The target is the SpoVG protein from Brucesealvirus.

Target sequence: MNITSVRVGIIPNPKNSIVGMATIEIDKCLVLSSMKIVEGKNGLFVSMPSMKGKDKEGKDGYRDVFYFMDKSKIDKLNEVIIAEYIKKSGESMEPVSDGDIPF

Starting nanobody, numbered sequentially along its chain: EVQLVESGGGVVQPGRSLRLSCAASGFIFRVYYMHWVRQAPGKGLEWIGNISVRGKTNYNPSLKSLVTISRDDSTNTLYLQMNSLRAEDTAIYYCARLNSGSGSRSSQDYWGKGTLVTVSS

Modelled complex:
């Protein structure tokens, strides 16, 4: 399983712990979208999209639409997506356009 | 394999400064928050602070005037600068990569073996 593309959207001035959104392409054949980049207590992580449903006890709740079971794959996915997030968020925070030069 | 190796501990006189280092390997260092934690003899763990992926620091309020955390992503190294050391700062100092949050399906906590700092006359 190879991540063949990563795209990240930055949420400017986030109102909660969700700071970005991510889409990946796997093996040039599968697109996984609507992943969230979350600022947790001890760092950033990637959350899978979820939907309303019943849990095992029949109570209302949320379930991930998909998830990766292998811990090393989860860590690699997080690292790739978060690296792109850092790159893009730094670019949007640092670069001043040619028209924005103060004088 | 994730490895965290602290160094720079030793015996130091009260009022002096000391800089600890943590060498990280086996993961992409620049995408993780990194933490310093200490444990004084016979006491529990005390969180010192962390540093974000962009270099923003958060400190334990009781220690914030005494410590500075920094990182160098080009050398995969985390630093702890301690100033005006007192006998009560005698502890084993640990570098840590902690699980990012309760909603994470990923990674466990990783700790170094620690480096001993003894503040003594």
């Amino acid at each position: 399983m190879n991540i063949t593309s990563v795209r990240v959207g930055i949420i400017p001035n986030p109102k909660n712990s969700i700071v970005g959104m991510a889409t990946i392409e796997i093996d040039k054949c599968l697109v996984l979208s609507s992943m969230k980049i979350v600022e947790g207590k001890n760092g950033l992580f990637v959350s899978m999209p979820s939907m309303k449903g019943k849990d095992k006890e029949g109570k209302d709740g949320y379930r991930d639409v998909f998830y990766f079971m292998d811990k090393s794959k989860i860590d690699k996915l997080n690292e790739v997506i978060i690296a792109e997030y850092i790159k893009k968020s730094g670019e949007s925070m640092e670069p001043v356009s040619d028209g924005d030069i103060p004088f | 394999e994730v490895q965290l190796v602290e160094s720079g501990g030793g015996v130091v006189q009260p009022g002096r400064s000391l800089r600890l280092s943590c060498a990280a390997s086996g993961f992409i260092f620049r995408v993780y928050y990194m933490h310093w934690v200490r444990q004084a003899p016979g006491k529990g763990l005390e969180w010192i602070g962390n540093i974000s992926v962009r270099g923003k620091t958060n400190y334990n309020p009781s220690l914030k005037s005494l410590v500075t955390i920094s990182r160098d992503d080009s050398t995969n190294t985390l630093y702890l600068q301690m100033n005006s050391l007192r006998a009560e700062d005698t502890a084993i100092y640990y570098c840590a990569r902690l699980n990012s949050g309760s909603g994470s399906r990923s990674s466990q906590d990783y700790w170094g073996k620690g480096t001993l700092v003894t503040v003594s006359s």

All structures and binding outcomes here are computed predictions, with nothing measured in the laboratory.

Q: What happens when the binder has phenylalanine in place of Tyr33 and glycine in place of Ser104?

A: This design comes out behind the start in the prediction. Position 33, in CDR1, loses the hydroxyl that hydrogen-bonds to target Glu39, and position 104, in CDR3, leaves target Phe45. The binder also shifts, breaking Ser100's backbone hydrogen bonds to the target's Lys41–Gly43 stretch. Neither edit can be singled out, and the start remains the working design.

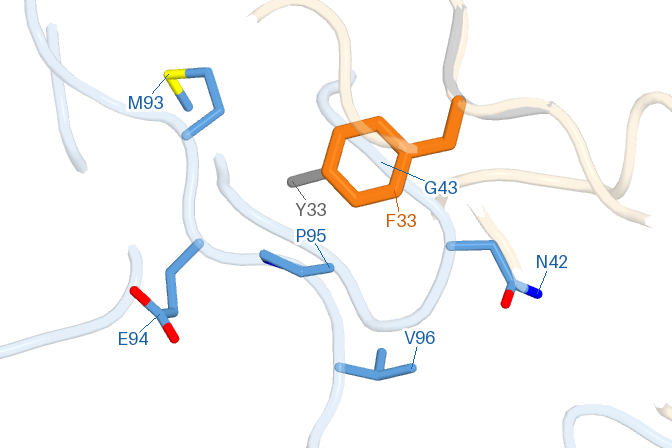
Phenylalanine (orange) in place of Tyr33 (gray), with the old binder overlaid on the new pose and target residues including Asn42, Gly43 and Met93 in blue. In every panel, a dashed line is a polar contact in that particular model; only those that persist from model to model count as bonds in the text.

Q: What about proline in place of Ser100, in CDR3?

A: It comes out ahead and joins the working design. Proline gives up serine's hydrogen bond to the backbone of target Leu44, but keeps the backbone bonds to Lys41, Asn42 and Gly43 and still rests against Gly43 and Phe45. No new contact explains the gain.

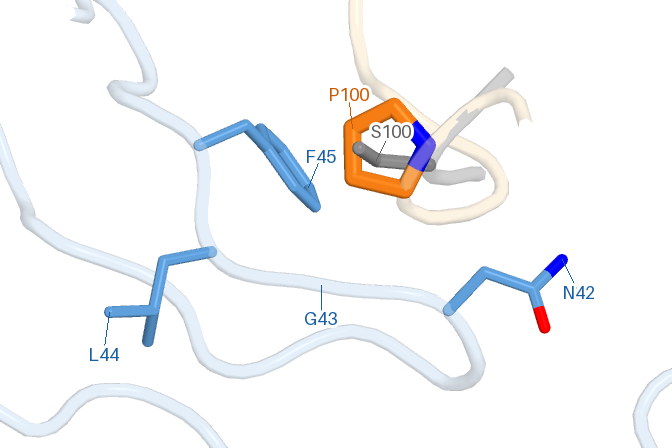
Proline in place of Ser100, beside target Asn42 through Phe45.

Q: How does threonine in place of Val31 fare?

A: The prediction puts it ahead, so it is carried forward. This CDR1 residue still lies against Glu79, Ile82 and Ala83 on the target's helix, though no longer Ile86. Threonine is close to valine in size, and its hydroxyl may be a better neighbor for the acidic Glu79.

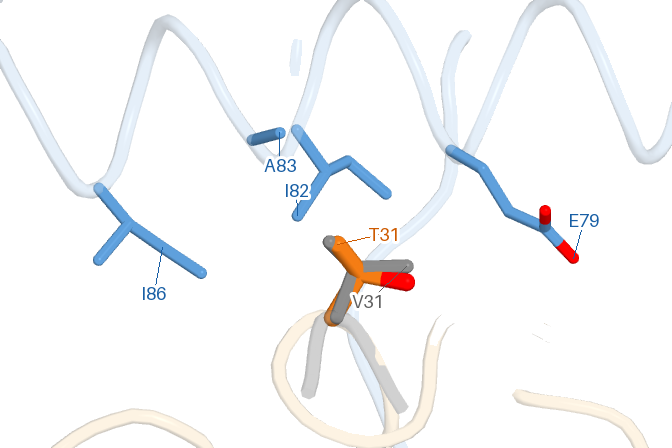
Threonine in place of Val31, with target Glu79, Ile82, Ala83 and Ile86.

Q: And arginine in place of Phe27, with tyrosine in place of His35?

A: The pair falls far behind the working design. Beforehand, Phe27 only grazes target Glu79, while His35 rests on target Asn42 and hydrogen-bonds to its backbone. Afterward the binder cannot be placed reliably, so contacts cannot show which CDR1 edit is responsible.

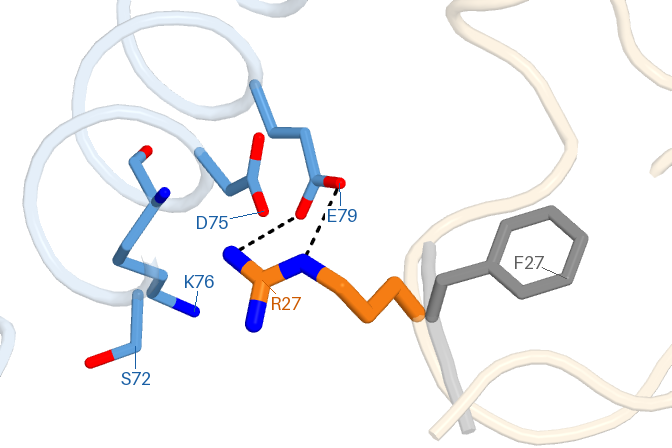
Arginine in place of Phe27, with target Ser72, Asp75, Lys76 and Glu79.

Q: What comes of threonine in place of Ile28 and phenylalanine in place of Arg54?

A: This design moves ahead, and both edits are kept. In CDR1, Thr28 retains the contact with target Glu79 and adds a hydrogen bond to it. In CDR2, Phe54 gives up arginine's hydrogen bonds to target Ile86 and Ser89, but still lies against both and reaches Tyr85, a largely nonpolar patch that plausibly suits an aromatic ring. Binder Tyr33 also gains contact with target Leu44. Either edit, or both, could account for the gain.

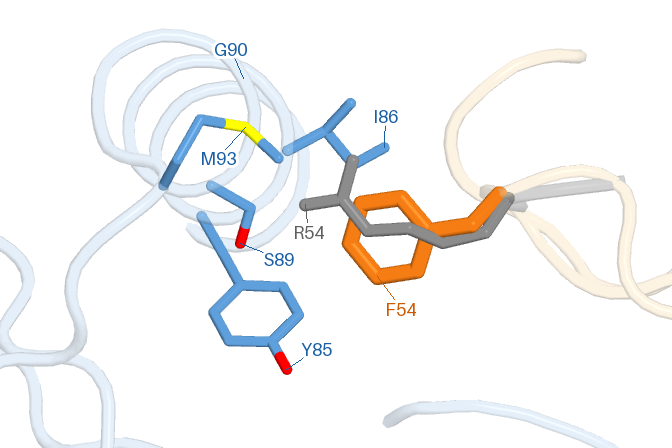
Phenylalanine in place of Arg54, near target Tyr85, Ile86 and Ser89.

Q: What does glutamine in place of Tyr32 do?

A: It leaves the design behind in the prediction. Tyrosine leans on target Glu79 and hydrogen-bonds to it, whereas the shorter, more flexible glutamine finds no lasting partner. Binder Thr28 gains a backbone bond to Glu79, but binder Arg97 loses its salt bridge to target Asp75, and binder Ser107 loses a hydrogen bond there.

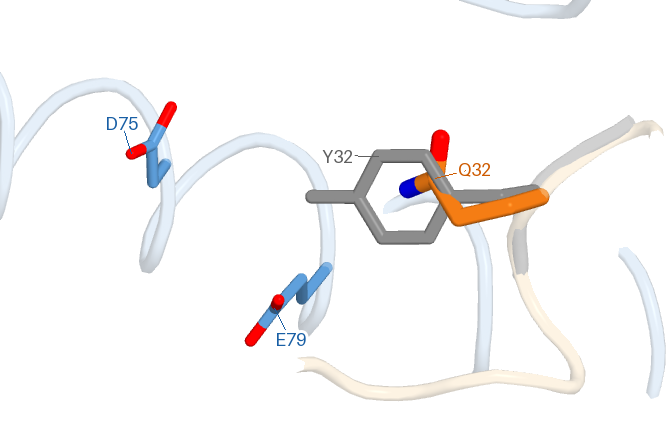
Glutamine in place of Tyr32, with target Asp75 and Glu79.

Q: How about asparagine in place of Tyr33 and serine in place of Arg105?

A: Together they come out behind. Asn33 stays against target Asn42 and Gly43 but loses Glu39 and Leu44. In CDR3, Ser105 merely brushes target Lys71 and Ile74, where arginine forms a salt bridge with Asp64 and lies against Tyr67. Both replacements seem too short for the old partners, though their effects cannot be separated.

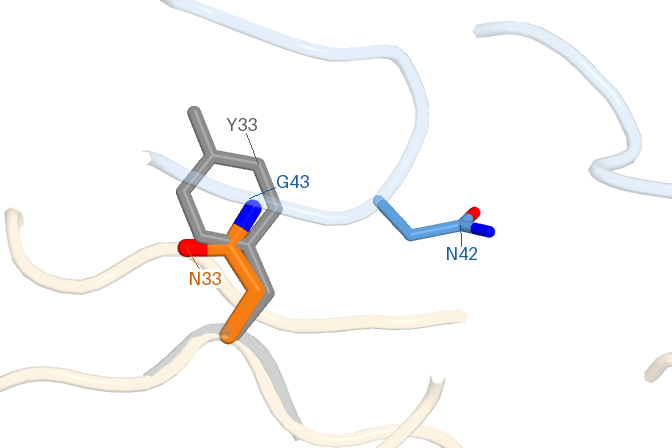
Asparagine in place of Tyr33 near target Asn42 and Gly43, with the old binder overlaid on the new pose.

Q: What follows from serine in place of His35 and glutamine in place of Pro100?

A: The prediction places this design far behind. The small Ser35 loses histidine's hold on target Asn42. Gln100 hydrogen-bonds to the backbone of target Leu44, but lacks the backbone pairing with Lys41–Gly43 and the contact with Phe45. Other contacts go too, including binder Arg97's salt bridge. Both edits loosen the grip on the same target turn, which may explain the size of the drop.

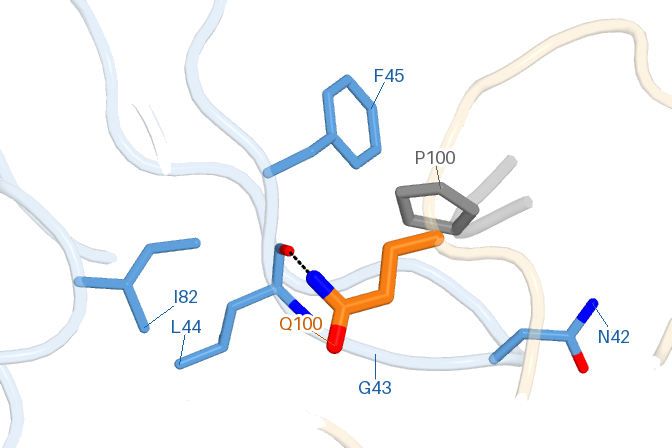
Glutamine in place of Pro100, with target Asn42 through Phe45 and Ile82.

Q: How does serine in place of Gly103 compare?

A: It comes out about level and is not kept. Either residue at this CDR3 position only skims target Phe45. Binder Pro100 loses its backbone bond to target Gly43 at no evident cost.

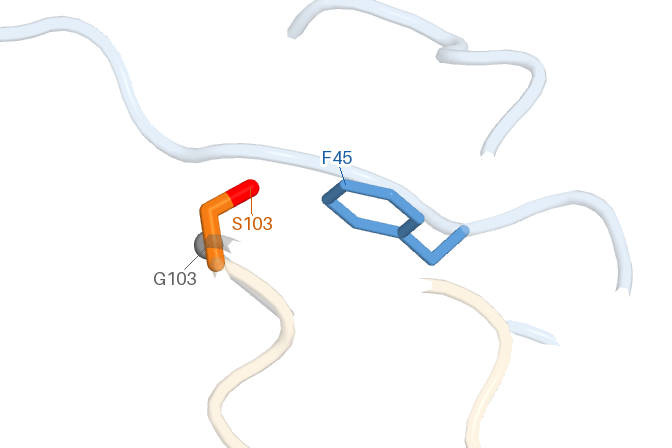
Serine in place of Gly103, near target Phe45.

Q: And proline in place of Ser104?

A: The prediction hardly moves, so serine stays. Proline trades contact with target Phe45 for a glancing touch on Lys71, and hydrogen bonds from binder Pro100 to target Gly43 and binder Ser106 to target Asp75 disappear. Ser104's contact with Phe45 therefore looks dispensable.

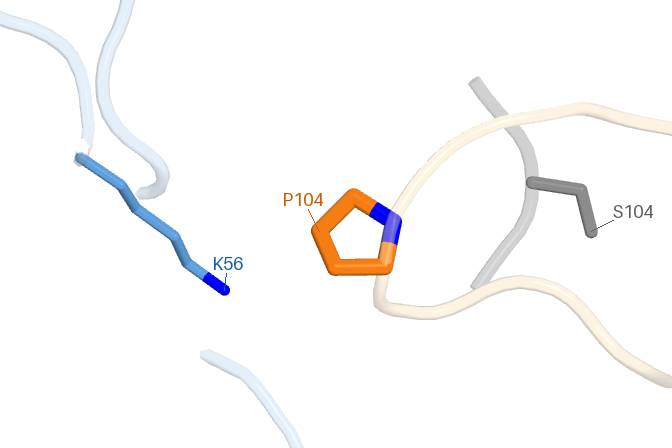
Proline in place of Ser104 near target Lys56, with the old binder overlaid on the new pose.

Q: What happens with phenylalanine in place of Arg97?

A: The design comes out behind. Arginine in CDR3 forms a salt bridge with target Asp75, while the uncharged ring makes no stable contact. Binder Pro100's bond to target Gly43 also goes, but that loss is tolerated in other designs, making the missing charge pair the likelier cause.

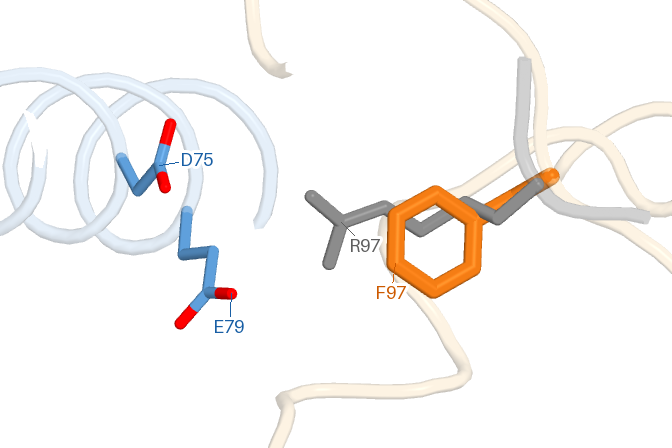
Phenylalanine in place of Arg97, with target Asp75 and Glu79.

Q: What about asparagine in place of Gly103?

A: It roughly ties with the working design, which stands. The larger side chain settles against target Phe45, which glycine scarcely reaches, while binder Ser107 loses a hydrogen bond to target Asp75.

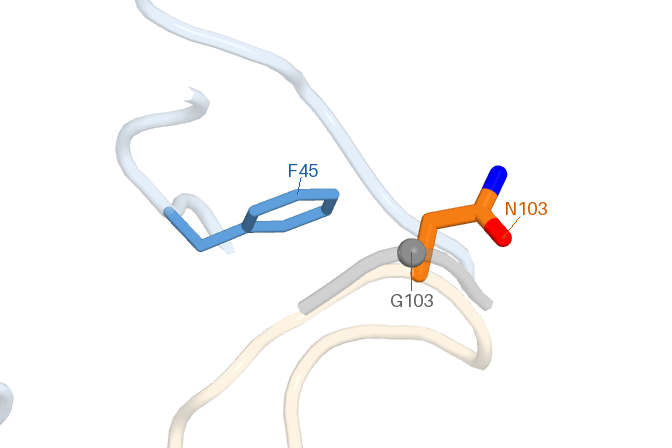
Asparagine in place of Gly103, beside target Phe45.

Q: How do phenylalanine in place of Tyr32 and isoleucine in place of Leu98 fare?

A: They land far behind in the prediction. Phe32 still meets target Glu79 but has no hydroxyl to bond with it, and Ile98 in CDR3 touches target Asn42 as leucine does. Binder Thr31, Arg97 and Arg105 lose contacts with target Glu79, Asp75 and Tyr67, respectively. Conservative edits can apparently unsettle a wider network, although neither is tested alone.

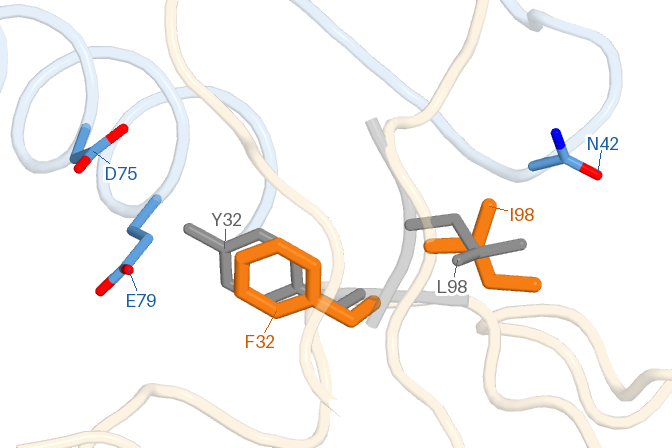
Phenylalanine in place of Tyr32 and isoleucine in place of Leu98, with target Asn42, Asp75 and Glu79.

Q: What does isoleucine in place of Ser102 do?

A: The outcome is about even, and the edit is dropped. This CDR3 serine has no consistent target partner, and isoleucine only grazes target Phe45, probably burying too little surface to matter.

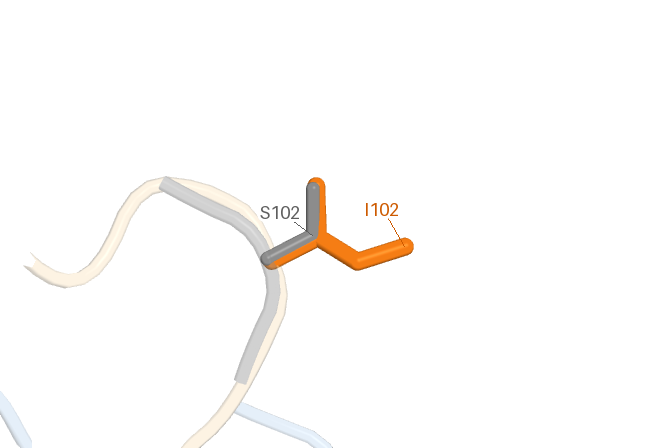
Isoleucine in place of Ser102, with no target residue near enough to draw.

Q: What comes of arginine in place of Tyr33 and glutamate in place of Ser106?

A: This design comes out far behind. In the working design, Tyr33 hydrogen-bonds to target Glu39 and Ser106 to target Asp75, but the edited binder has no dependable placement. Glutamate might repel Asp75, or arginine might fit poorly where the ring sits. Both explanations are conjecture.

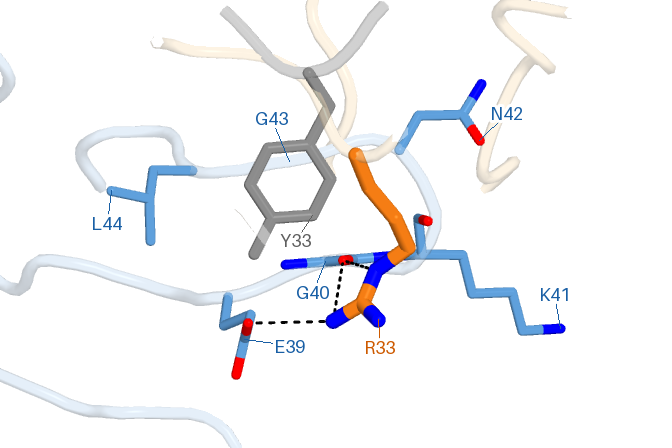
Arginine in place of Tyr33, with target Glu39 through Leu44.

Q: And serine in place of Pro100, restoring the starting residue?

A: It finishes about level, so proline is retained. Serine regains its bond to the backbone of target Leu44 and keeps the backbone pairing with Lys41 and Asn42, though not Gly43. Binder Ser107 loses a hydrogen bond to target Asp75. Proline's earlier advantage may thus depend on the surrounding sequence.

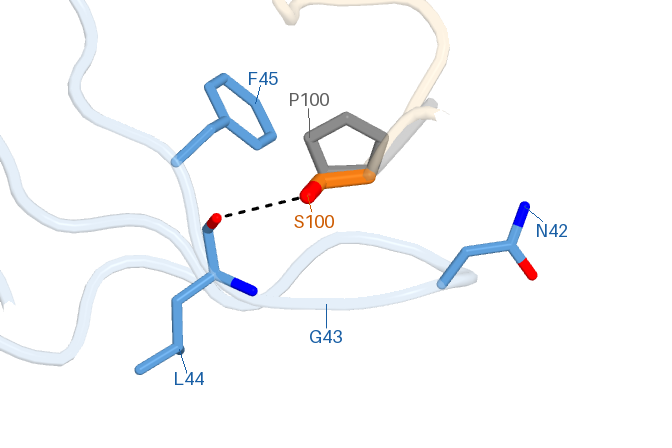
Serine in place of Pro100, beside target Asn42 through Phe45.

Q: How does isoleucine in place of Gly103 fare?

A: The prediction is essentially unchanged, and glycine stays. Isoleucine makes fuller contact with target Phe45, while binder Pro100 loses its backbone bond to target Gly43. Position 103 seems to accept polar and nonpolar side chains alike.

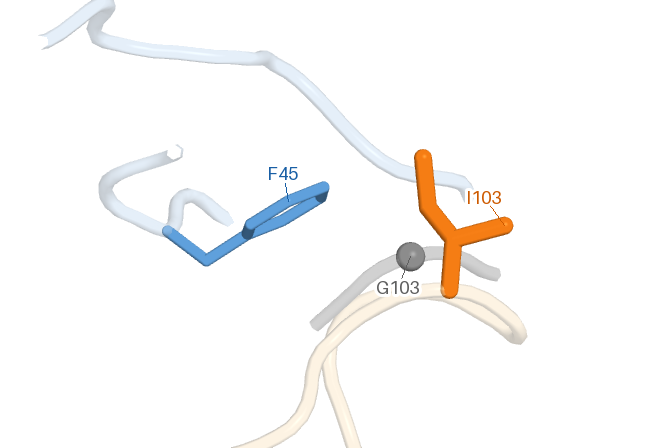
Isoleucine in place of Gly103, beside target Phe45.

Q: Which design is best overall?

A: It is the working design, with threonine in place of both Ile28 and Val31, phenylalanine in place of Arg54 and proline in place of Ser100. It comes out far ahead of the start, with a confidently predicted interface.

Final sequence: EVQLVESGGGVVQPGRSLRLSCAASGFTFRTYYMHWVRQAPGKGLEWIGNISVFGKTNYNPSLKSLVTISRDDSTNTLYLQMNSLRAEDTAIYYCARLNPGSGSRSSQDYWGKGTLVTVSS

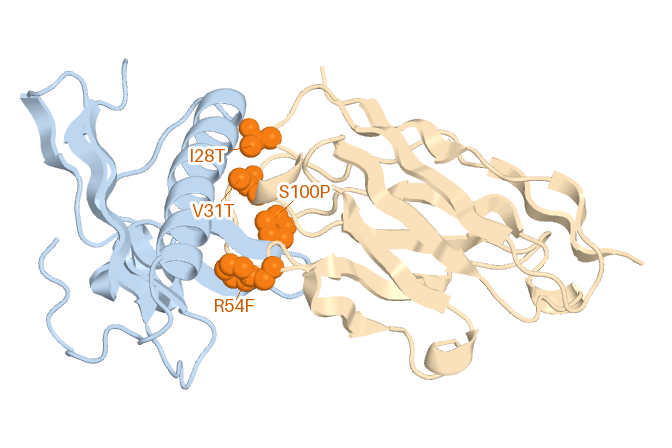
The whole final complex, with the target pale blue, the binder pale orange and side chains that differ from the start as orange spheres.

Q: What does this target want from a binder?

A: Along the target's helix, the predictions favor polar partners for the acids: binder Thr28, Thr31 and Tyr32 around target Glu79, and a positive Arg97 at target Asp75, supported by binder Ser106 and Ser107. Farther along, an aromatic residue at binder position 54 appears to suit target Tyr85 and Ile86, though it is only tested alongside Thr28.

At the target's Glu39–Phe45 turn, the favored design has binder Tyr33 bonding to Glu39, binder His35 holding Asn42, and proline or serine at position 100 pairing backbone to backbone. Binder Arg105 supplies a positive charge for target Asp64.

Binder positions 102 to 104 tolerate the single edits tried but gain nothing from them. The predictions argue against removing Tyr32 or Arg97 and, on the less direct evidence of paired edits, against replacing Tyr33 or His35, shortening Arg105 or putting an acid beside target Asp75.